# Fitting a minibinder to the helices and loops of HupH

This site on HupH, a hydrogenase expression protein from Hyphomicrobiales, poses a mixed chemical problem. Small hydrophobic side chains lie among tyrosines, charged groups and exposed backbone, so a binder has to cover greasy patches without stranding their polar neighbours. Every structure and outcome here reflects a model's prediction rather than a lab measurement.

Target sequence: MAPPFGAGRVQSVKVLLLNGNTTRAVTDRMVAAVRQDCLPDVQIVGVTAAFGEPYVASRAAAAVATHAALDAVRTEVAQGQQAGEAPSDVCFYACFGEPGIDAIRAEMPFPVVGMAEGAILTALQMGERFSILTVGEAWPGMLRDHLRRLDLMGRCAGIGVVPGAALSLAGDRAEGARAVLEAATRALEAQAPDVLIVAGAALAGYGRDLAGRLPVPVVDSLFAGFEQSLALGRLARGMRG

Starting binder: SFLEELQEYQRRFSATPNPTLSQLYSAEGMLRDAGWFLRDADDPDSEENRQLREVVAILRAELAEAREEAAR

In silico complex, binder last:
């Protein structure tokens, strides 16, 4: 039986929000954060890796996350089918650096948007070259590998690092904002990008604190990646007809 | 809850002799995530937030000790 013409559930997008870290509370918090800004008929299903590290910040942890993320998506899809749920329209892999995204894309019937990939594509529509502000010393090397795989090193002005210790203190948002601003300022001075990407869920919200205080646009990777997922979910659904 | 996940993680980290570099980075990440939860708390002086700060202090000290040990 053919679906209703033009009036199906094209506007109602189901997003599978995937966390490659094992920390369920972080998944729930990311879902809550993006929920605040989207229409009530958008469905968001949070999925958390069942094994690996609670915070993926090394090549070894990323290798485990590759398998764990694929397993988590497989499990959720199978459970949804058994429960008679509508299939997901898109997966937002909400882990900056999206380890194993190629394996998930190869296996799943819906498109997959990576958090880093989504932020980068957003930045490329706003300027010629971007910088990425990340947290901790492990990520720059892994991010360069990711940029090479995407063939986008030529569009990257550089990677800046917020010291992990400066953000790991419990409590003061103003202190965290100062540390992020200091690191952002150093990156902008050294790299002179047209756009700054703020990497990862834990830096979400600091992009707003930086807005208007820096001479370039600031892309928040959590929100940019989610918005790209909504758009791609709708487009891909329409292409399948 | 994040507090429960952090408490469980801290106990496992405390019980881990000679943590790998991956484990050191994961501990730092958990501390940063704790900061994110505390930053957005409606009541920064709640019992839950007080307990979060206590676990953060313990894990931070253990991480510093583990990093010093690894540097030798």
């Amino acid at each position: 039986m053919a679906p209703p013409f033009g009036a199906g559930r094209v506007q109602s997008v189901k997003v599978l929000l995937l966390n490659g870290n094992t920390t369920r509370a972080v998944t729930d918090r990311m879902v809550a954060a993006v929920r605040q800004d989207c229409l009530p008929d958008v469905q968001i299903v949070g999925v958390t890796a069942a094994f690996g590290e609670p915070y993926v910040a090394s090549r070894a942890a990323a290798a485990v996350a590759t398998h764990a993320a694929l397993d988590a998506v497989r499990t959720e899809v199978a459970q949804g089918q058994q429960a008679g749920e509508a299939p997901s329209d898109v997966c937002f892999y909400a882990c900056f650096g999206e380890p194993g995204i190629d394996a998930i894309r190869a296996e799943m019937p819906f498109p997959v948007v990576g958090m880093a990939e989504g932020a980068i594509l957003t930045a490329l529509q706003m300027g010629e070259r971007f910088s990425i502000l990340t947290v901790g010393e492990a990520w720059p090397g892994m991010l360069r590998d990711h940029l090479r795989r995407l063939d986008l090193m030529g569009r990257c002005a550089g990677i800046g690092v917020v010291p992990g210790a400066a953000l790991s203190l419990a409590g003061d948002r103003a202190e965290g904002a100062r540390a992020v601003l200091e690191a952002a300022t150093r990156a902008l001075e050294a790299q002179a990008p047209d756009v700054l990407i703020v990497a990862g869920a834990a830096l979400a919200g600091y992009g707003r604190d930086l807005a208007g205080r820096l001479p370039v646009p600031v892309v928040d990777s959590l929100f940019a990646g989610f918005e790209q997922s909504l758009a791609l979910g709708r487009l891909a659904r329409g292409m399948r007809g | 809850s994040f507090l429960e996940e952090l408490q469980e993680y801290q106990r496992r980290f405390s019980a881990t002799p000679n943590p790998t570099l991956s484990q050191l980075y994961s501990a730092e990440g958990m501390l940063r995530d704790a900061g994110w939860f505390l930053r957005d708390a409606d009541d920064p002086d709640s019992e839950e937030n007080r307990q979060l700060r206590e676990v953060v202090a313990i894990l931070r000290a253990e991480l510093a000790e583990a990093r010093e040990e690894a540097a030798r």

The 72-residue binder laid its second helix across the site, with its first and third helices touching the edges.

## Along the second helix

In trial 1, our model estimated that Y25M, L31N and W36M together greatly diminished binding. Binder Y25 had rested on target A57 and A138, binder W36 on target R29 and A201, and binder L31 had grazed target S168. The variant could not be placed reliably. Losing two aromatic rings was a plausible cause, though no edit was isolated.

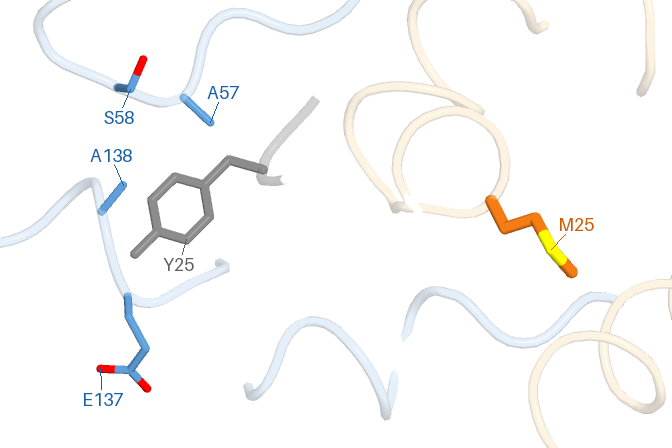
Y25M laid onto the earlier pose near target A57 and A138, with the old side chain gray, the new one orange and target residues blue. Dashes in these pictures mark polar contacts in a single prediction; the text follows the consensus of the predictions, so the two can differ.

Trial 2's S22T was predicted to make the design bind better. Threonine kept the hydrogen bond to target S58 and added packing against target E53, probably thanks to its extra methyl group. This became the running best.

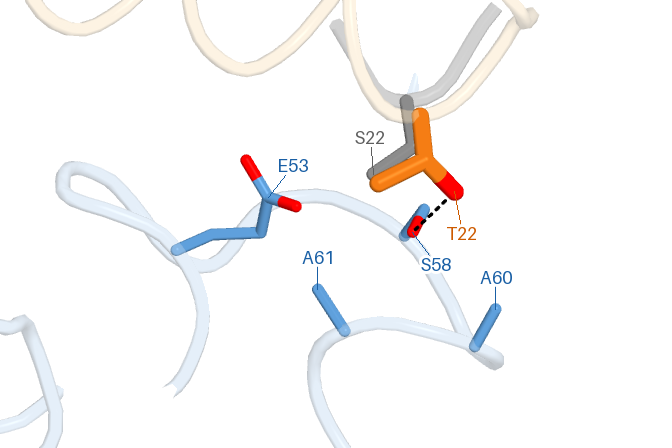
S22T beside target E53 and S58.

Judged against the running best, trial 3's G29F and R39A variant had a far looser predicted hold. Binder R39 had hydrogen-bonded to target Y206 and the backbone of A202 and A204, which alanine's side chain cannot do. Phenylalanine also added bulk beside target Y55. Either change could explain why no dependable pose emerged.

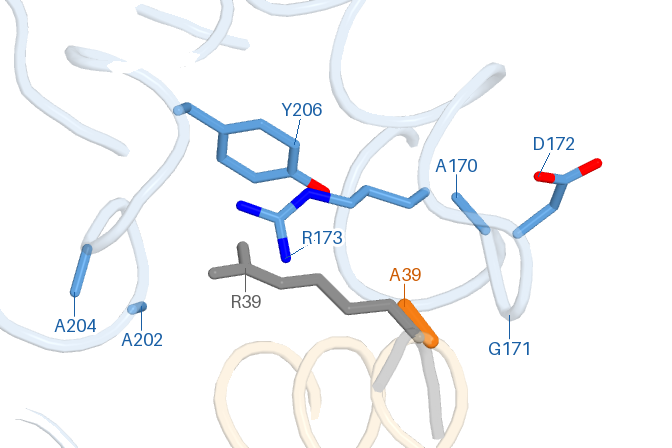
R39A laid onto the earlier pose near target A202, A204 and Y206.

## The first helix and the middle of the site

Predicted affinity fell sharply with E5G and L31Q in trial 4. Binder E5, on the first helix, had hydrogen-bonded to the backbone of target R24 and A25. A carboxylate suits such a spot at the start of a target helix, but the variant's placement was uncertain and L31Q may have contributed.

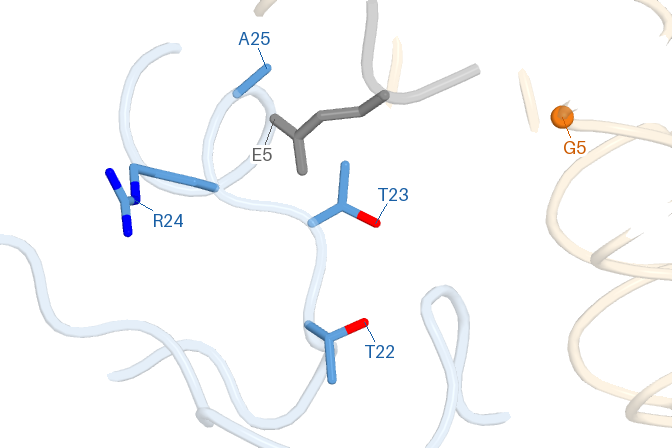
E5G laid onto the earlier pose near target T23, R24 and A25.

Trial 5's G29V variant was expected to bind far less avidly than the running best. Binder G29 had only brushed target Y55, yet replacing it left no convincing pose. The helix may have sat too close to the target to admit a branched side chain.

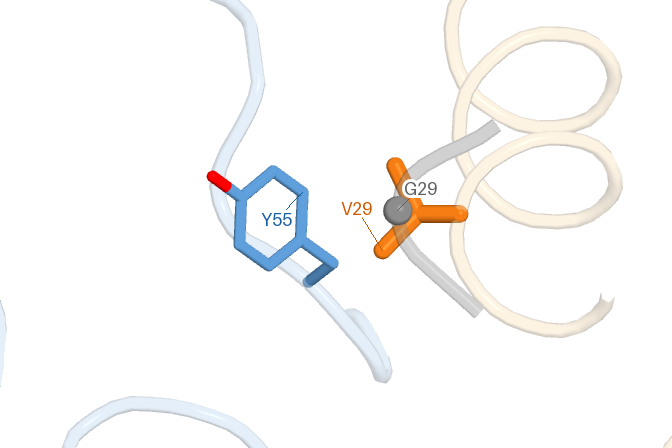
G29V beside target Y55.

The model estimated that E5N and M30S, in trial 6, severely weakened binding. Both side chains got shorter: binder E5 had reached the backbone of target R24 and A25, and binder M30 had covered target P54. Without a trustworthy structure, it was unclear which contact mattered more.

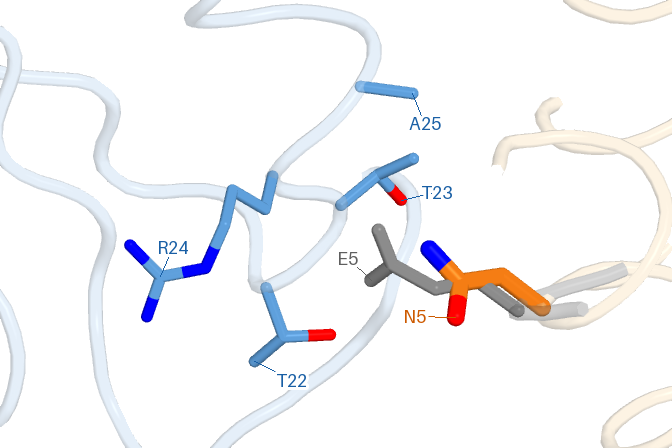
E5N near target T23, R24 and A25.

## Around target Y55 and its neighbouring loops

In trial 7, S26E and D33Y were predicted to make the design bind better. Binder Y33 kept the contacts with target V26 and Y55 and added a hydrogen bond to target N21. Binder E26 gave up serine's hydrogen bonds and sat near the like charge of target E53, which gained a salt bridge to binder R12. A ring plausibly suited the V26 patch better than a carboxylate, though the edits were not separated. Both were kept.

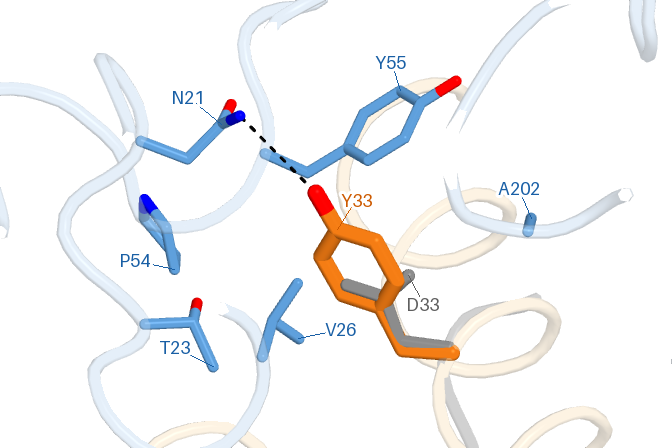
D33Y among target N21, V26 and Y55.

Against that running best, T22A, Y25N and R32F gave a firmer modelled hold in trial 8. Binder F32 lost arginine's hydrogen bond to target Y55 but spread from target V135 onto G136 and G164. Glycines leave backbone exposed for a flat ring to lie on, which may have outweighed the lighter contacts of binder A22 and N25. All three edits were carried forward.

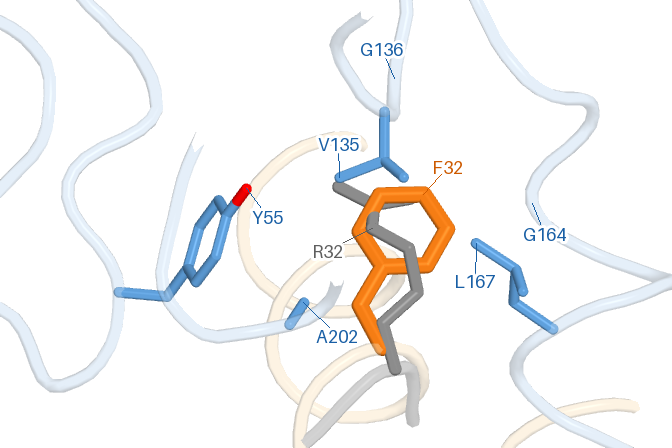
R32F near target Y55, V135, G136 and G164.

Predicted affinity improved with G35A in trial 9. Glycine had skimmed target A170, and alanine also lightly touched L167 and S168. Those faint contacts explained little, especially as binder R39 lost its hydrogen bond to target Y206. Alanine may instead have steadied the helix. The edit joined the running best.

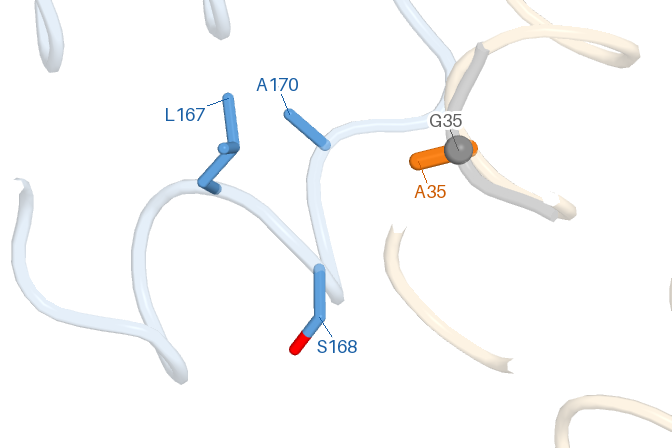
G35A beside target L167, S168 and A170.

Trial 10's G29Y, A35V and W36H variant was expected to bind far less avidly than the running best. Binder Y29 gained contacts with target Y55, A57 and V135, while binder V35 touched little. Binder H36 lost tryptophan's packing against target M30, A201 and A204. Crowding at binder position 29 and a smaller ring at 36 were both plausible costs.

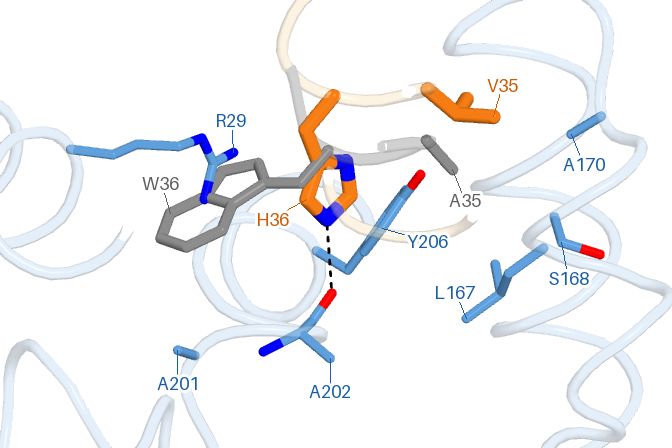
W36H and A35V near target R29, S168, A170, A201 and Y206.

For trial 11, the model estimated that Y33F left binding about the same. Phenylalanine lay against target N21, V26 and Y55 without tyrosine's hydrogen bond, suggesting that the ring mattered more than the hydroxyl. The running best kept Y33.

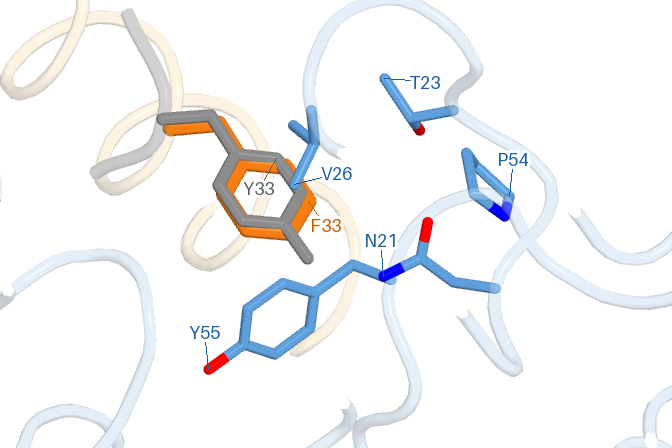
Y33F among target N21, V26 and Y55.

In trial 12, E5Q and Y33H were predicted to make the design bind worse. Binder Q5 kept the backbone hydrogen bond to target A25 but lost the one to R24. Binder H33 no longer bonded to target N21. That bond had seemed dispensable, so histidine's smaller, more polar ring or the weakened first-helix contact was a likelier cause.

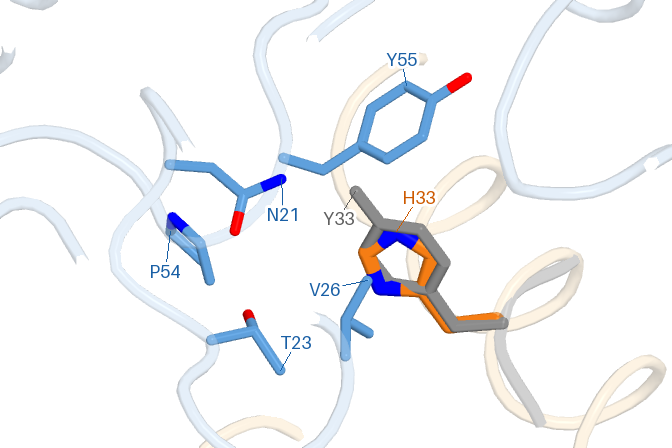
Y33H near target N21, V26 and Y55.

Compared with the running best, trial 13's G29L variant had a much looser computed hold. Leucine touched target Y55, A57, V135 and G136, so the contacts alone did not explain the drop. As with valine, making room for the side chain may have strained a close fit.

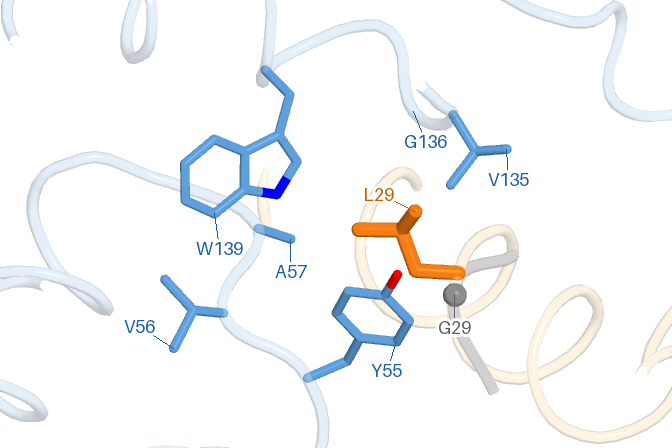
G29L among target Y55, A57, V135 and G136.

Predicted affinity declined with Y33E and A57E in trial 14. Binder position 57, on the third helix, made no lasting target contact before or after. Binder E33 still met target V26 and Y55 but lost the bond to N21, and putting a charge against that largely nonpolar patch was probably costly.

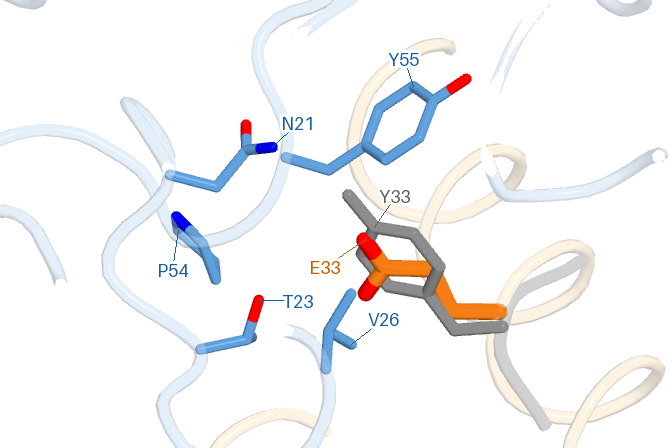
Y33E beside target N21, V26 and Y55.

Trial 15's E26Q variant was expected to bind about as well as the running best. Glutamine removed the like-charge pairing with target E53 and hydrogen-bonded to both E53 and the backbone of target Y55. The contacts did not reveal why this tidier chemistry brought no gain, and binder E26 stayed.

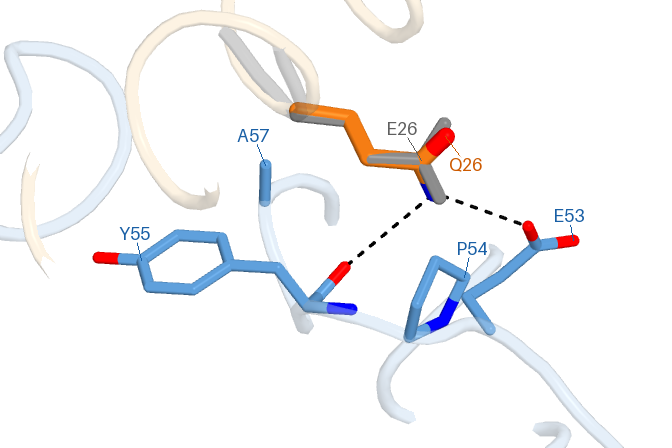
E26Q near target E53, P54 and Y55.

## The flanks of the interface

The model estimated that Y9M, R12A and Y33F, in trial 16, greatly reduced binding. Binder positions 9 and 12 lost touch with target P54, and binder E5 lost its backbone bonds to target R24 and A25. Since Y33F alone had been neutral, the two first-helix edits were the likelier cause.

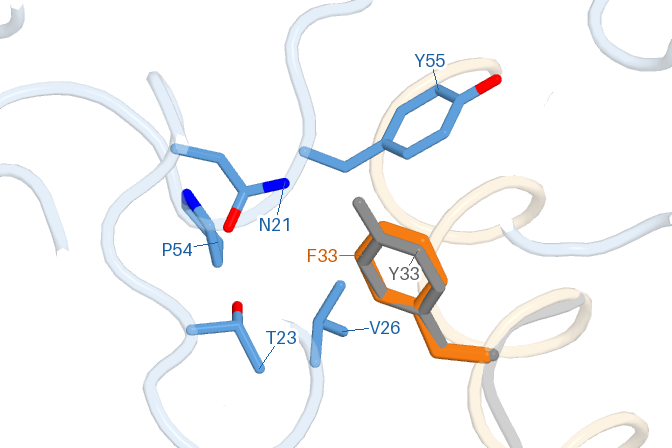
Y33F beside target V26, P54 and Y55.

In trial 17, E28D, F37V and L38I were predicted to make the design bind worse. Binder F37 had spanned target A25, V26 and R29, whereas valine reached only R29, and binder W36 lost its backbone hydrogen bond to that arginine. Binder positions 28 and 38 had made little or no contact, which pointed tentatively to the missing ring.

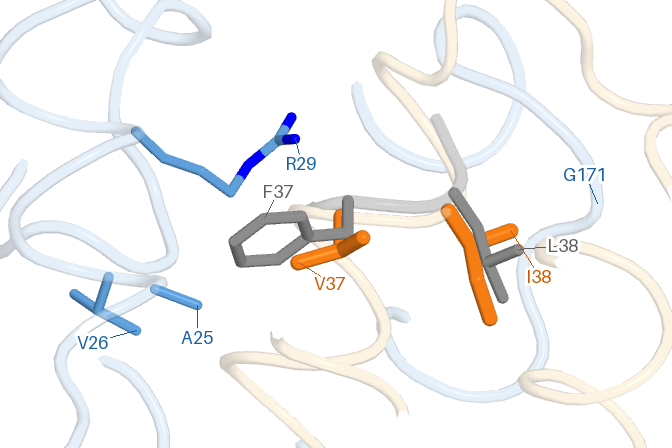
F37V and L38I with target A25, V26, R29 and G171.

## The whole interface

The overall best design came from trial 9, with far better predicted binding than the start and a confidently modelled interface. Its net edits were S22A, Y25N, S26E, R32F, D33Y and G35A.

Final binder: SFLEELQEYQRRFSATPNPTLAQLNEAEGMLFYAAWFLRDADDPDSEENRQLREVVAILRAELAEAREEAAR

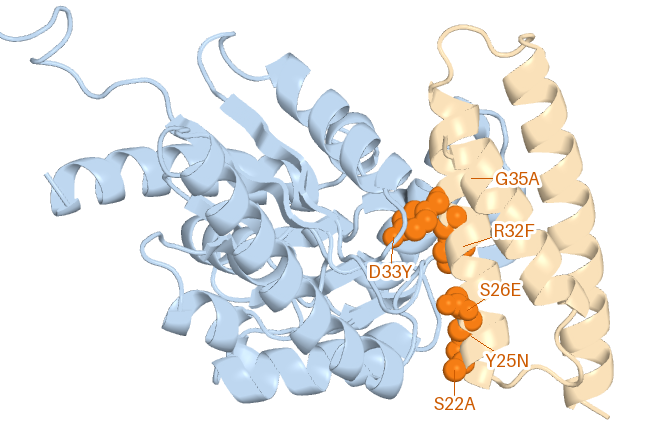
The final complex, with the target pale blue, the binder pale orange and side chains that differ from the start as orange spheres.

The predictions favored an aromatic face on the binder's second helix: F32 against target V135 and nearby glycines, tyrosine or phenylalanine at 33 against target V26 and Y55, and W36 and F37 around target R29. Much of that evidence came from combined edits. Single edits supported small residues between the rings, with glycine at binder position 29 and alanine at 35.

Around this face, the favored designs kept binder E5 and R39 bonded to target backbone, and binder Y9 and M30 against target P54. Binder position 26 accepted either glutamate or glutamine. The predictions argued against bulk at binder position 29, even when it added contacts, and more tentatively against a charge at 33, smaller side chains at 36 and 37, or trimming the first helix's contacts.